Shaping a minibinder for ribosomal RNA methyltransferase H

A tyrosine stands out from one of the target's helices, beside a patch of leucine and valine, with charged side chains and an open strand edge further along the site. The target is ribosomal RNA large subunit methyltransferase H from Sorangium cellulosum, and our binder has 66 residues.

Here is the target: MRLVVAAVGRVKDKPLRAAMDEYLGRIRRYVACDEIEIQDGPPAKVGPLLARASAGASVIAMEVGGKALGSEAFAAGVERWGSRGKGVVAFLIGGADGLPPDVSAAADDRWSLSPLTFPHRLARLVLIEQLYRAMTLLRGEPYAH

Here is the starting binder: QQELLQRILDARRAGDTAAFKRLAAQYARENPPFDDDRVEPGEPNIRIRRPGQGDSEDDVEKIYIN

Predicted complex (target, then binder):
Amino acid sequence: MRLVVAAVGRVKDKPLRAAMDEYLGRIRRYVACDEIEIQDGPPAKVGPLLARASAGASVIAMEVGGKALGSEAFAAGVERWGSRGKGVVAFLIGGADGLPPDVSAAADDRWSLSPLTFPHRLARLVLIEQLYRAMTLLRGEPYAH
Amino acid sequence: QQELLQRILDARRAGDTAAFKRLAAQYARENPPFDDDRVEPGEPNIRIRRPGQGDSEDDVEKIYIN
């Protein structure tokens, strides 16, 4: 299984970058994980870039309106999608205005990180931390604080 | 700032939605948005960050689409 996290925009905040890299490093002890940054722009430009970044993968759109999953169900979902095709699962995070509607509609599934709205820039960190937690649950290992 | 980010993650992991919302709002106030969609000449359309040390640009694959 390989993971891809594809998000619109760059992370320029050094503390946020450092926190993301900490959890990415933890994930990478279990599985390969690529972080992809998509140049922001209008939906017509962003959509094809997201599709290219997730080509050949099982695609999970991260959206507020997606399925709300507890940590166990999230982990089971990662394992289920990770057992399909070539074993690549791509998680897509849109820009400030969300994912292009055609990208969301074409995704294999749609998941939510929180029932509450929160600053978009934190979505990457929250997803990456949740993916680390999923890996610990799948391997029966304790979460490292 | 890293302490704040860790507190945000801890609150979410604990299911403390009120703390999560409050701390996330604090982060947004203390860290105003950057212009993440700023177009610069030669900027790549896709950047792939592979395992490496921190923010090294040498570890980033850049893809340009006409």

Every structure and binding outcome that follows is computed, not measured. Each mutant is made from the running best and compared with it.

We begin in the loop after the binder's second helix. Carrying N31→K, the binder is predicted to attach about as firmly as before. A backbone hydrogen bond to target R121 gives way to a salt bridge with target D13, apparently an even trade. We keep N31.

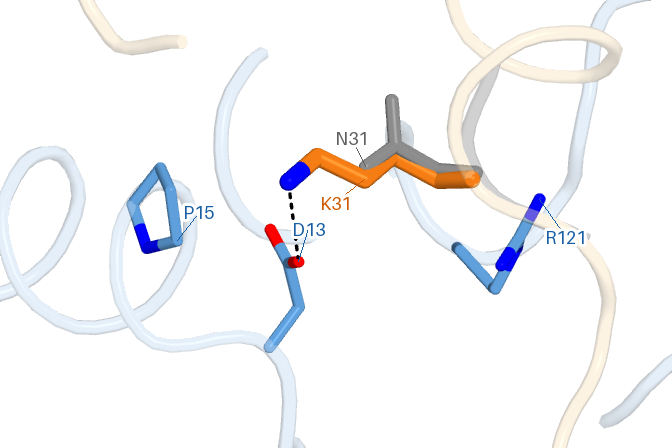
N31→K near target D13, P15 and R121, with the old side chain gray, the new one orange and target residues blue. Throughout, dashed lines are the polar contacts of just the one model drawn; the discussion ignores those that don't recur across predictions.

With N45→D, in the binder's first strand, predicted affinity is retained. The side-chain hydrogen bond to target Q39 disappears, but backbone pairing with Q39 and contact with target L49 survive, and these may matter more. N45 stays.

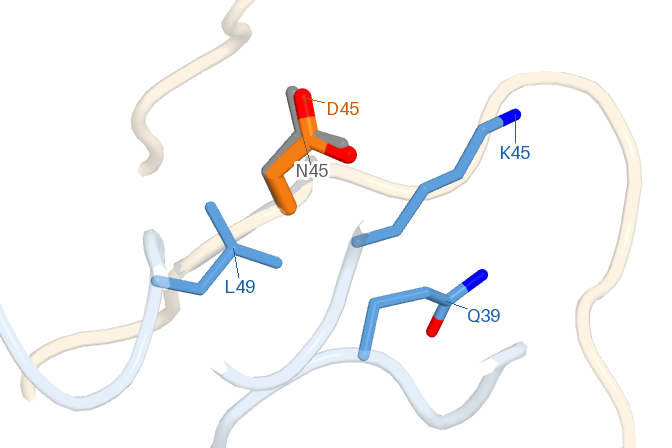
N45→D with target Q39, K45 and L49.

As far as modelled binding goes, T17→Y is neutral. This second-helix threonine touches target L116, and tyrosine extends the contact to S114 and P115. The extra surface brings no clear benefit, so we leave it behind.

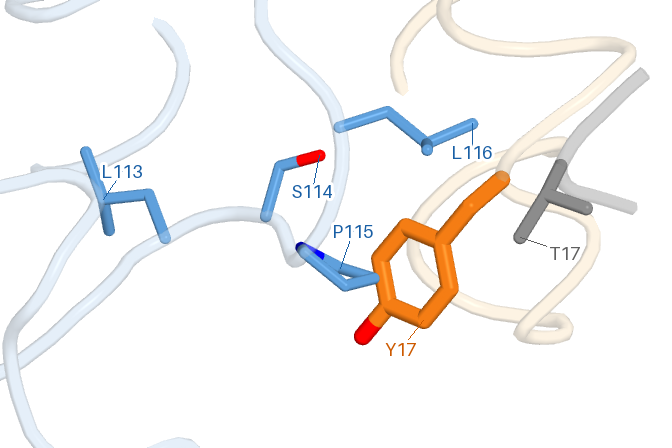
T17→Y with target L113, S114, P115 and L116.

The bottom line on D37→N is that computed binding is unaffected. The loop aspartate only grazes target D40, while asparagine settles against it. Removing a like charge sounds helpful, but perhaps these two were too distant to repel much. We keep D37.

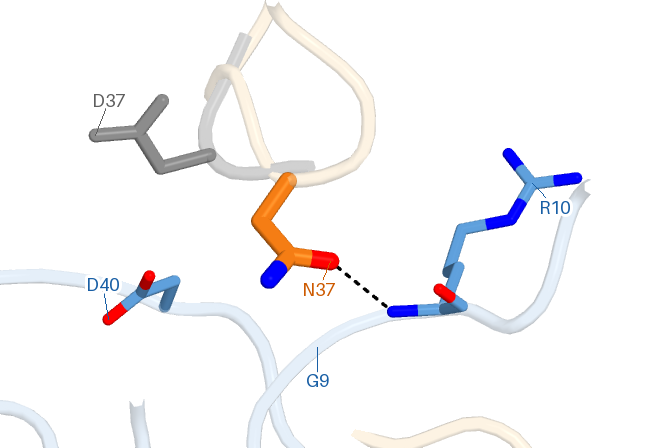
D37→N with target G9, R10 and D40.

Carrying Q6→K in its first helix, the binder is expected to hold on about equally well. Glutamine hydrogen-bonds to target Y23, whereas lysine finds no lasting partner, suggesting that this bond is dispensable. The running best stands.

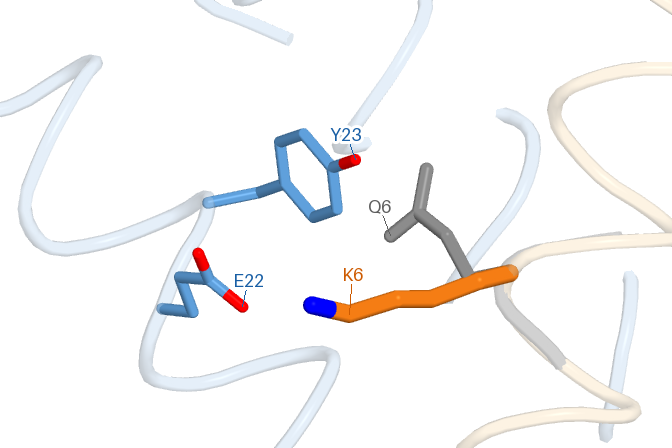
Q6→K with target E22 and Y23.

For L9→V, predicted affinity is level with the running best. From the first helix, leucine nestles against target Y23, L125, V126 and E129. The smaller valine lets go of V126, which binder F20 picks up, possibly compensating. Leucine remains.

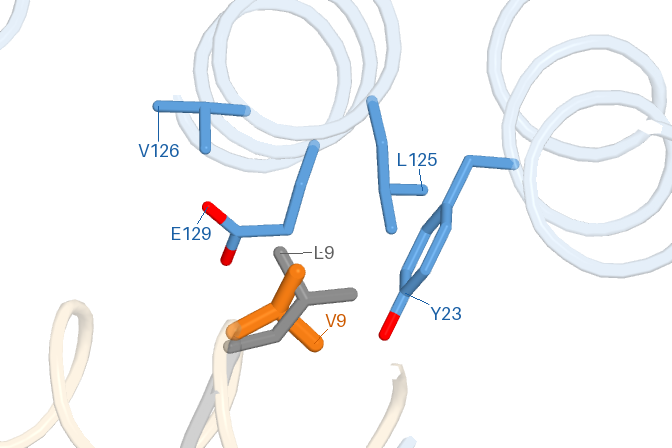
L9→V with target Y23, L125, V126 and E129.

For predicted binding, R47→Y in the first strand is detrimental. Tyrosine still lies against target R10 and pairs with the backbone of target E37, but loses the salt bridge to E37. Binder I46 and I48 also lose contacts. Those losses seem to outweigh removing a positive charge beside R10, and we keep arginine.

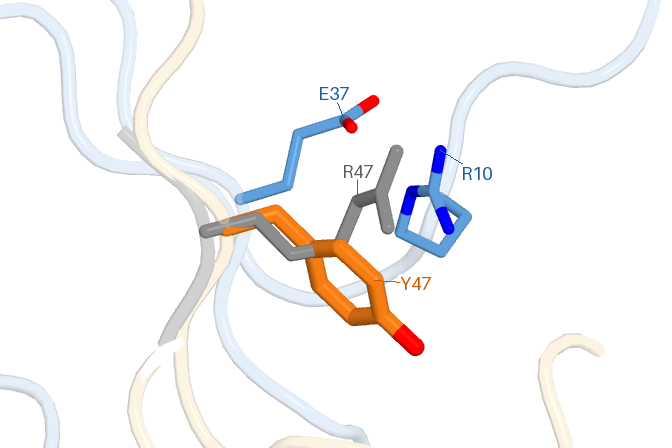
R47→Y with target R10 and E37.

The bottom line on L9→R is far poorer predicted binding. Where leucine rested on target Y23, L125 and V126, we now have no reliable placement of the binder to inspect. A long, charged side chain plausibly fits badly in this largely nonpolar patch. We discard it.

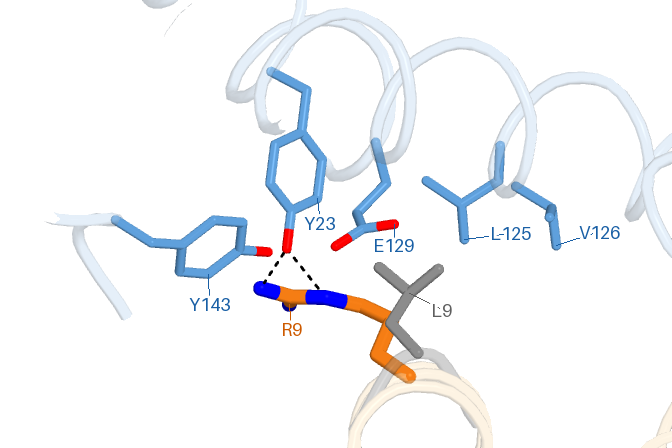
L9→R with target Y23, L125, V126, E129 and Y143.

Carrying L9→Y, the binder is predicted to attach far less firmly. Its position is again uncertain, and we drop the change. With valine tolerated and both arginine and tyrosine costly, we can infer that leucine's niche prefers a modest, aliphatic side chain.

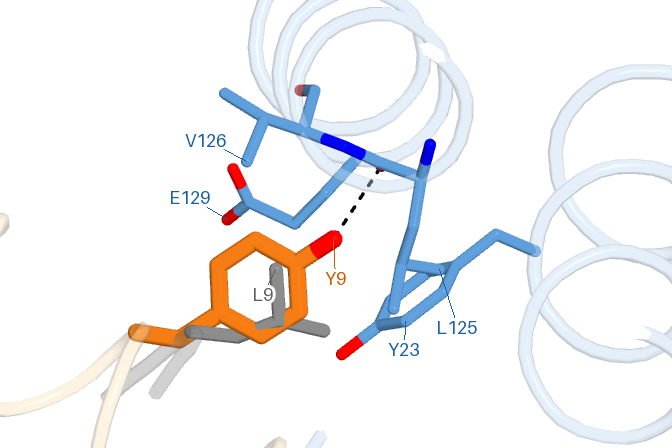
L9→Y with target Y23, L125, V126 and E129.

With P51→S, computed affinity improves over the running best. Proline, in the loop beyond the first strand, leans on target R28, which serine hardly reaches. However, binder R49 gains a backbone hydrogen bond to R28, and binder R50 meets target D34. Releasing proline's ring may let these neighbours settle in. We carry S51 forward.

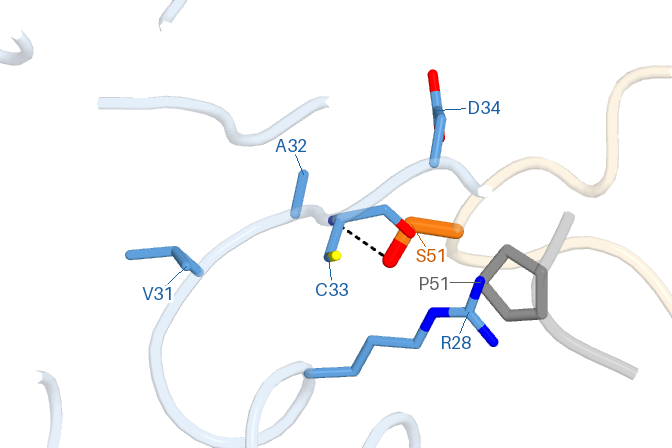
P51→S with target R28, V31, A32, C33 and D34.

As far as modelled binding goes, D55→F is beneficial. In the running best this loop aspartate has no consistent target partner. Phenylalanine lies across target D21, L24, G25 and R28, on a helix where glycine probably leaves room for a ring to bury nonpolar surface. F55 joins S51.

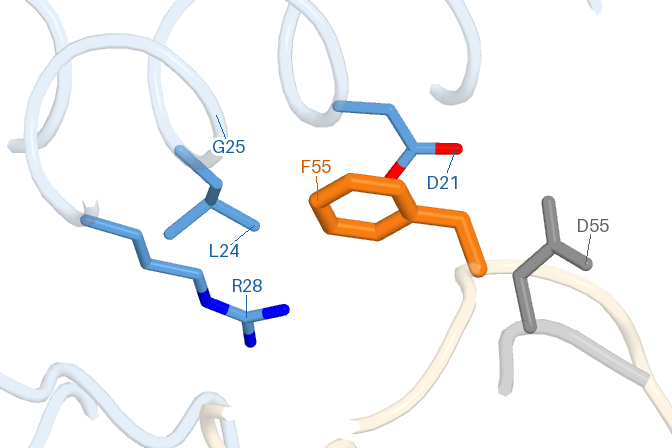
D55→F with target D21, L24, G25 and R28.

The verdict on Q2→D is essentially unchanged predicted binding. At the start of the first helix, glutamine brushes target P15, A18 and A19, while aspartate rests on P15. Elsewhere, binder E57 loses its salt bridge to target R10 without evident net cost. We keep Q2.

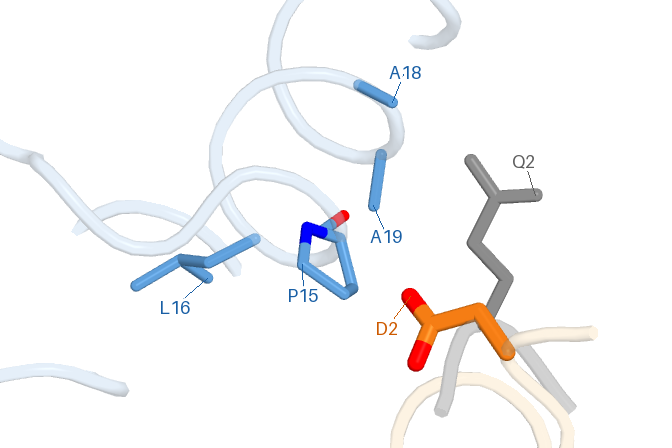
Q2→D with target P15, L16, A18 and A19.

Carrying R12→W, the binder is expected to hold less firmly. This first-helix arginine forms a salt bridge with target E129 and hydrogen bonds to target Q130 and the L113 backbone. Tryptophan still touches target V126 but replaces those polar links with a hydrogen bond to E129. Binder Q1, L5 and Q6 also lose contacts, hinting that the bulky ring shifts the helix. R12 stays.

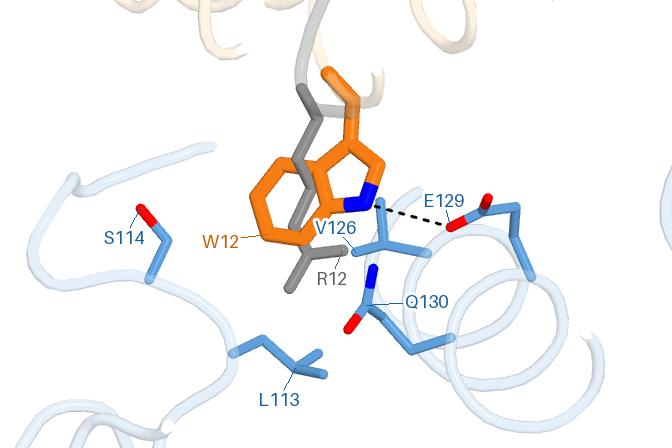
R12→W with target L113, S114, V126, E129 and Q130.

With D36→N, predicted affinity is retained. The loop aspartate skims target K12, and asparagine makes only glancing contact with target R10, K12, D13 and R121. Neither seems much engaged here, so the running best stands.

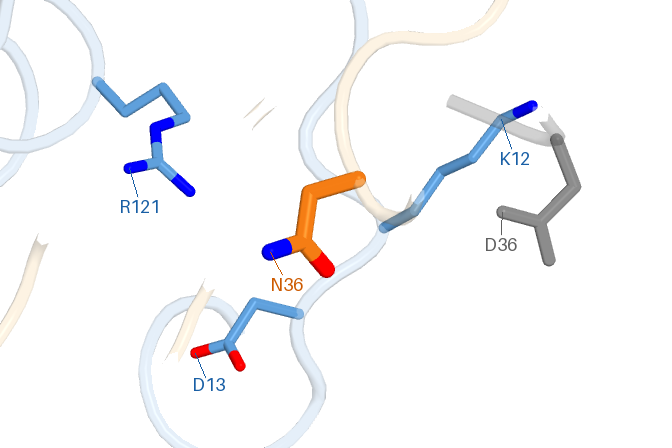
D36→N with target K12, D13 and R121, the old binder laid onto the new pose.

In terms of computed binding, P33→L is beneficial. The loop proline scarcely reaches target R121, whereas leucine sits against target D13, and neighbouring binder F34 gains target L16. Some contacts go, including the salt bridge from binder R12 to target E129, but better seating of the loop may outweigh them. We adopt L33.

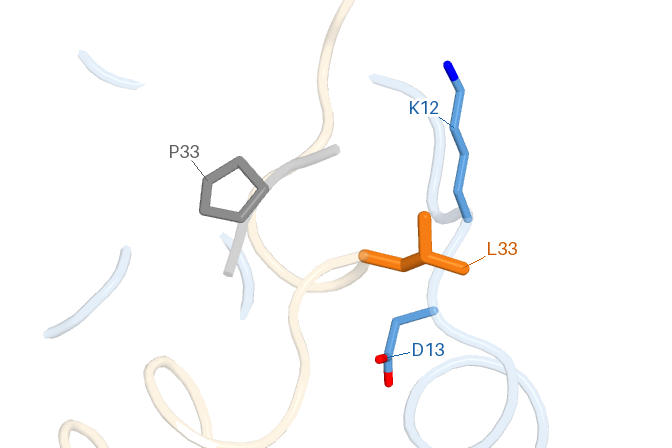
P33→L with target K12 and D13, the old binder laid onto the new pose.

The bottom line on E43→L is much poorer predicted binding. The loop glutamate forms a salt bridge with target R10, and leucine can touch that arginine but cannot balance its charge. Binder F34 also comes away from target L16, P119 and R121, so the bridge may help position the whole loop. We keep E43.

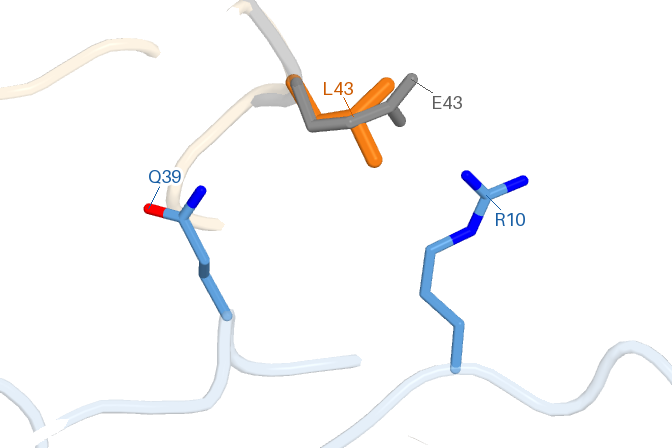
E43→L with target R10 and Q39.

Carrying Q2→F, the binder is predicted to attach less firmly. The side chain moves from target P15 to A18 and A19, while binder F34 loses target L16 and P119. Since aspartate was tolerated, bulk may be the problem. We set this mutant aside.

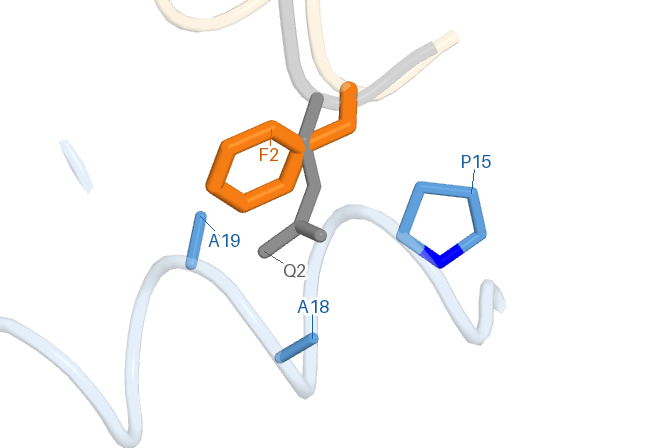
Q2→F with target P15, A18 and A19.

For R12→Y, modelled affinity roughly matches the running best. Like arginine, tyrosine hydrogen-bonds to the backbone of target L113 and contacts target V126 and Q130. Tryptophan lacked that bond, which may explain the difference, although it was tried when there was still an E129 salt bridge to lose. We retain R12.

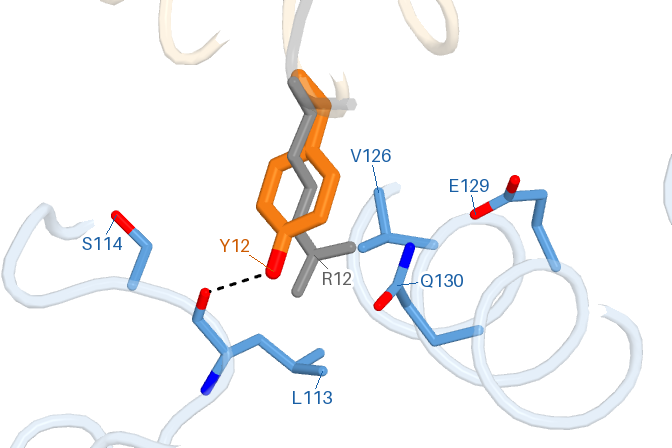
R12→Y with target L113, S114, V126, E129 and Q130.

The best design overall carries P33→L/P51→S/D55→F. It is predicted to bind far better than the starting design, with a confidently modelled interface.

Here is its sequence: QQELLQRILDARRAGDTAAFKRLAAQYARENPLFDDDRVEPGEPNIRIRRSGQGFSEDDVEKIYIN

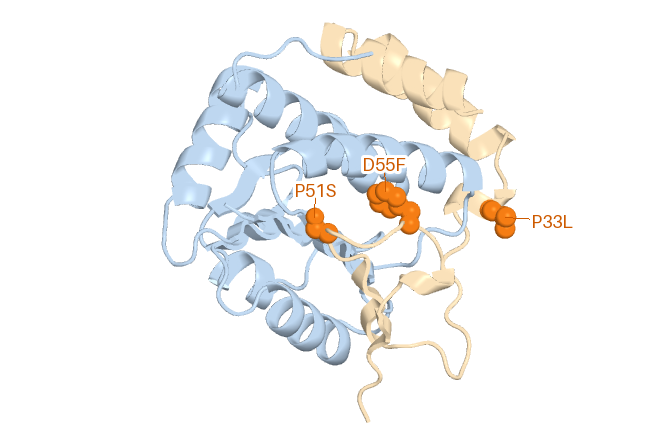
The whole final complex, with the target pale blue, the binder pale orange and the side chains of P33→L/P51→S/D55→F as orange spheres.

So what does this target want? On the binder's first helix, the predictions favor leucine or valine at position 9, facing target Y23 and L125, and arginine or tyrosine at 12, reaching the backbone of target L113. Along the strand, they favor backbone pairing with target E35, E37 and Q39, supported by a salt bridge from binder R47. In the binder's loops, they favor glutamate at 43 opposite target R10, phenylalanine at 55 over target L24 and G25, and leucine at 33 and serine at 51 in place of prolines.

The predictions argue against large or charged side chains at binder position 9, phenylalanine at 2, tryptophan at 12, and giving up the charge pairs at 43 and 47 for packing alone.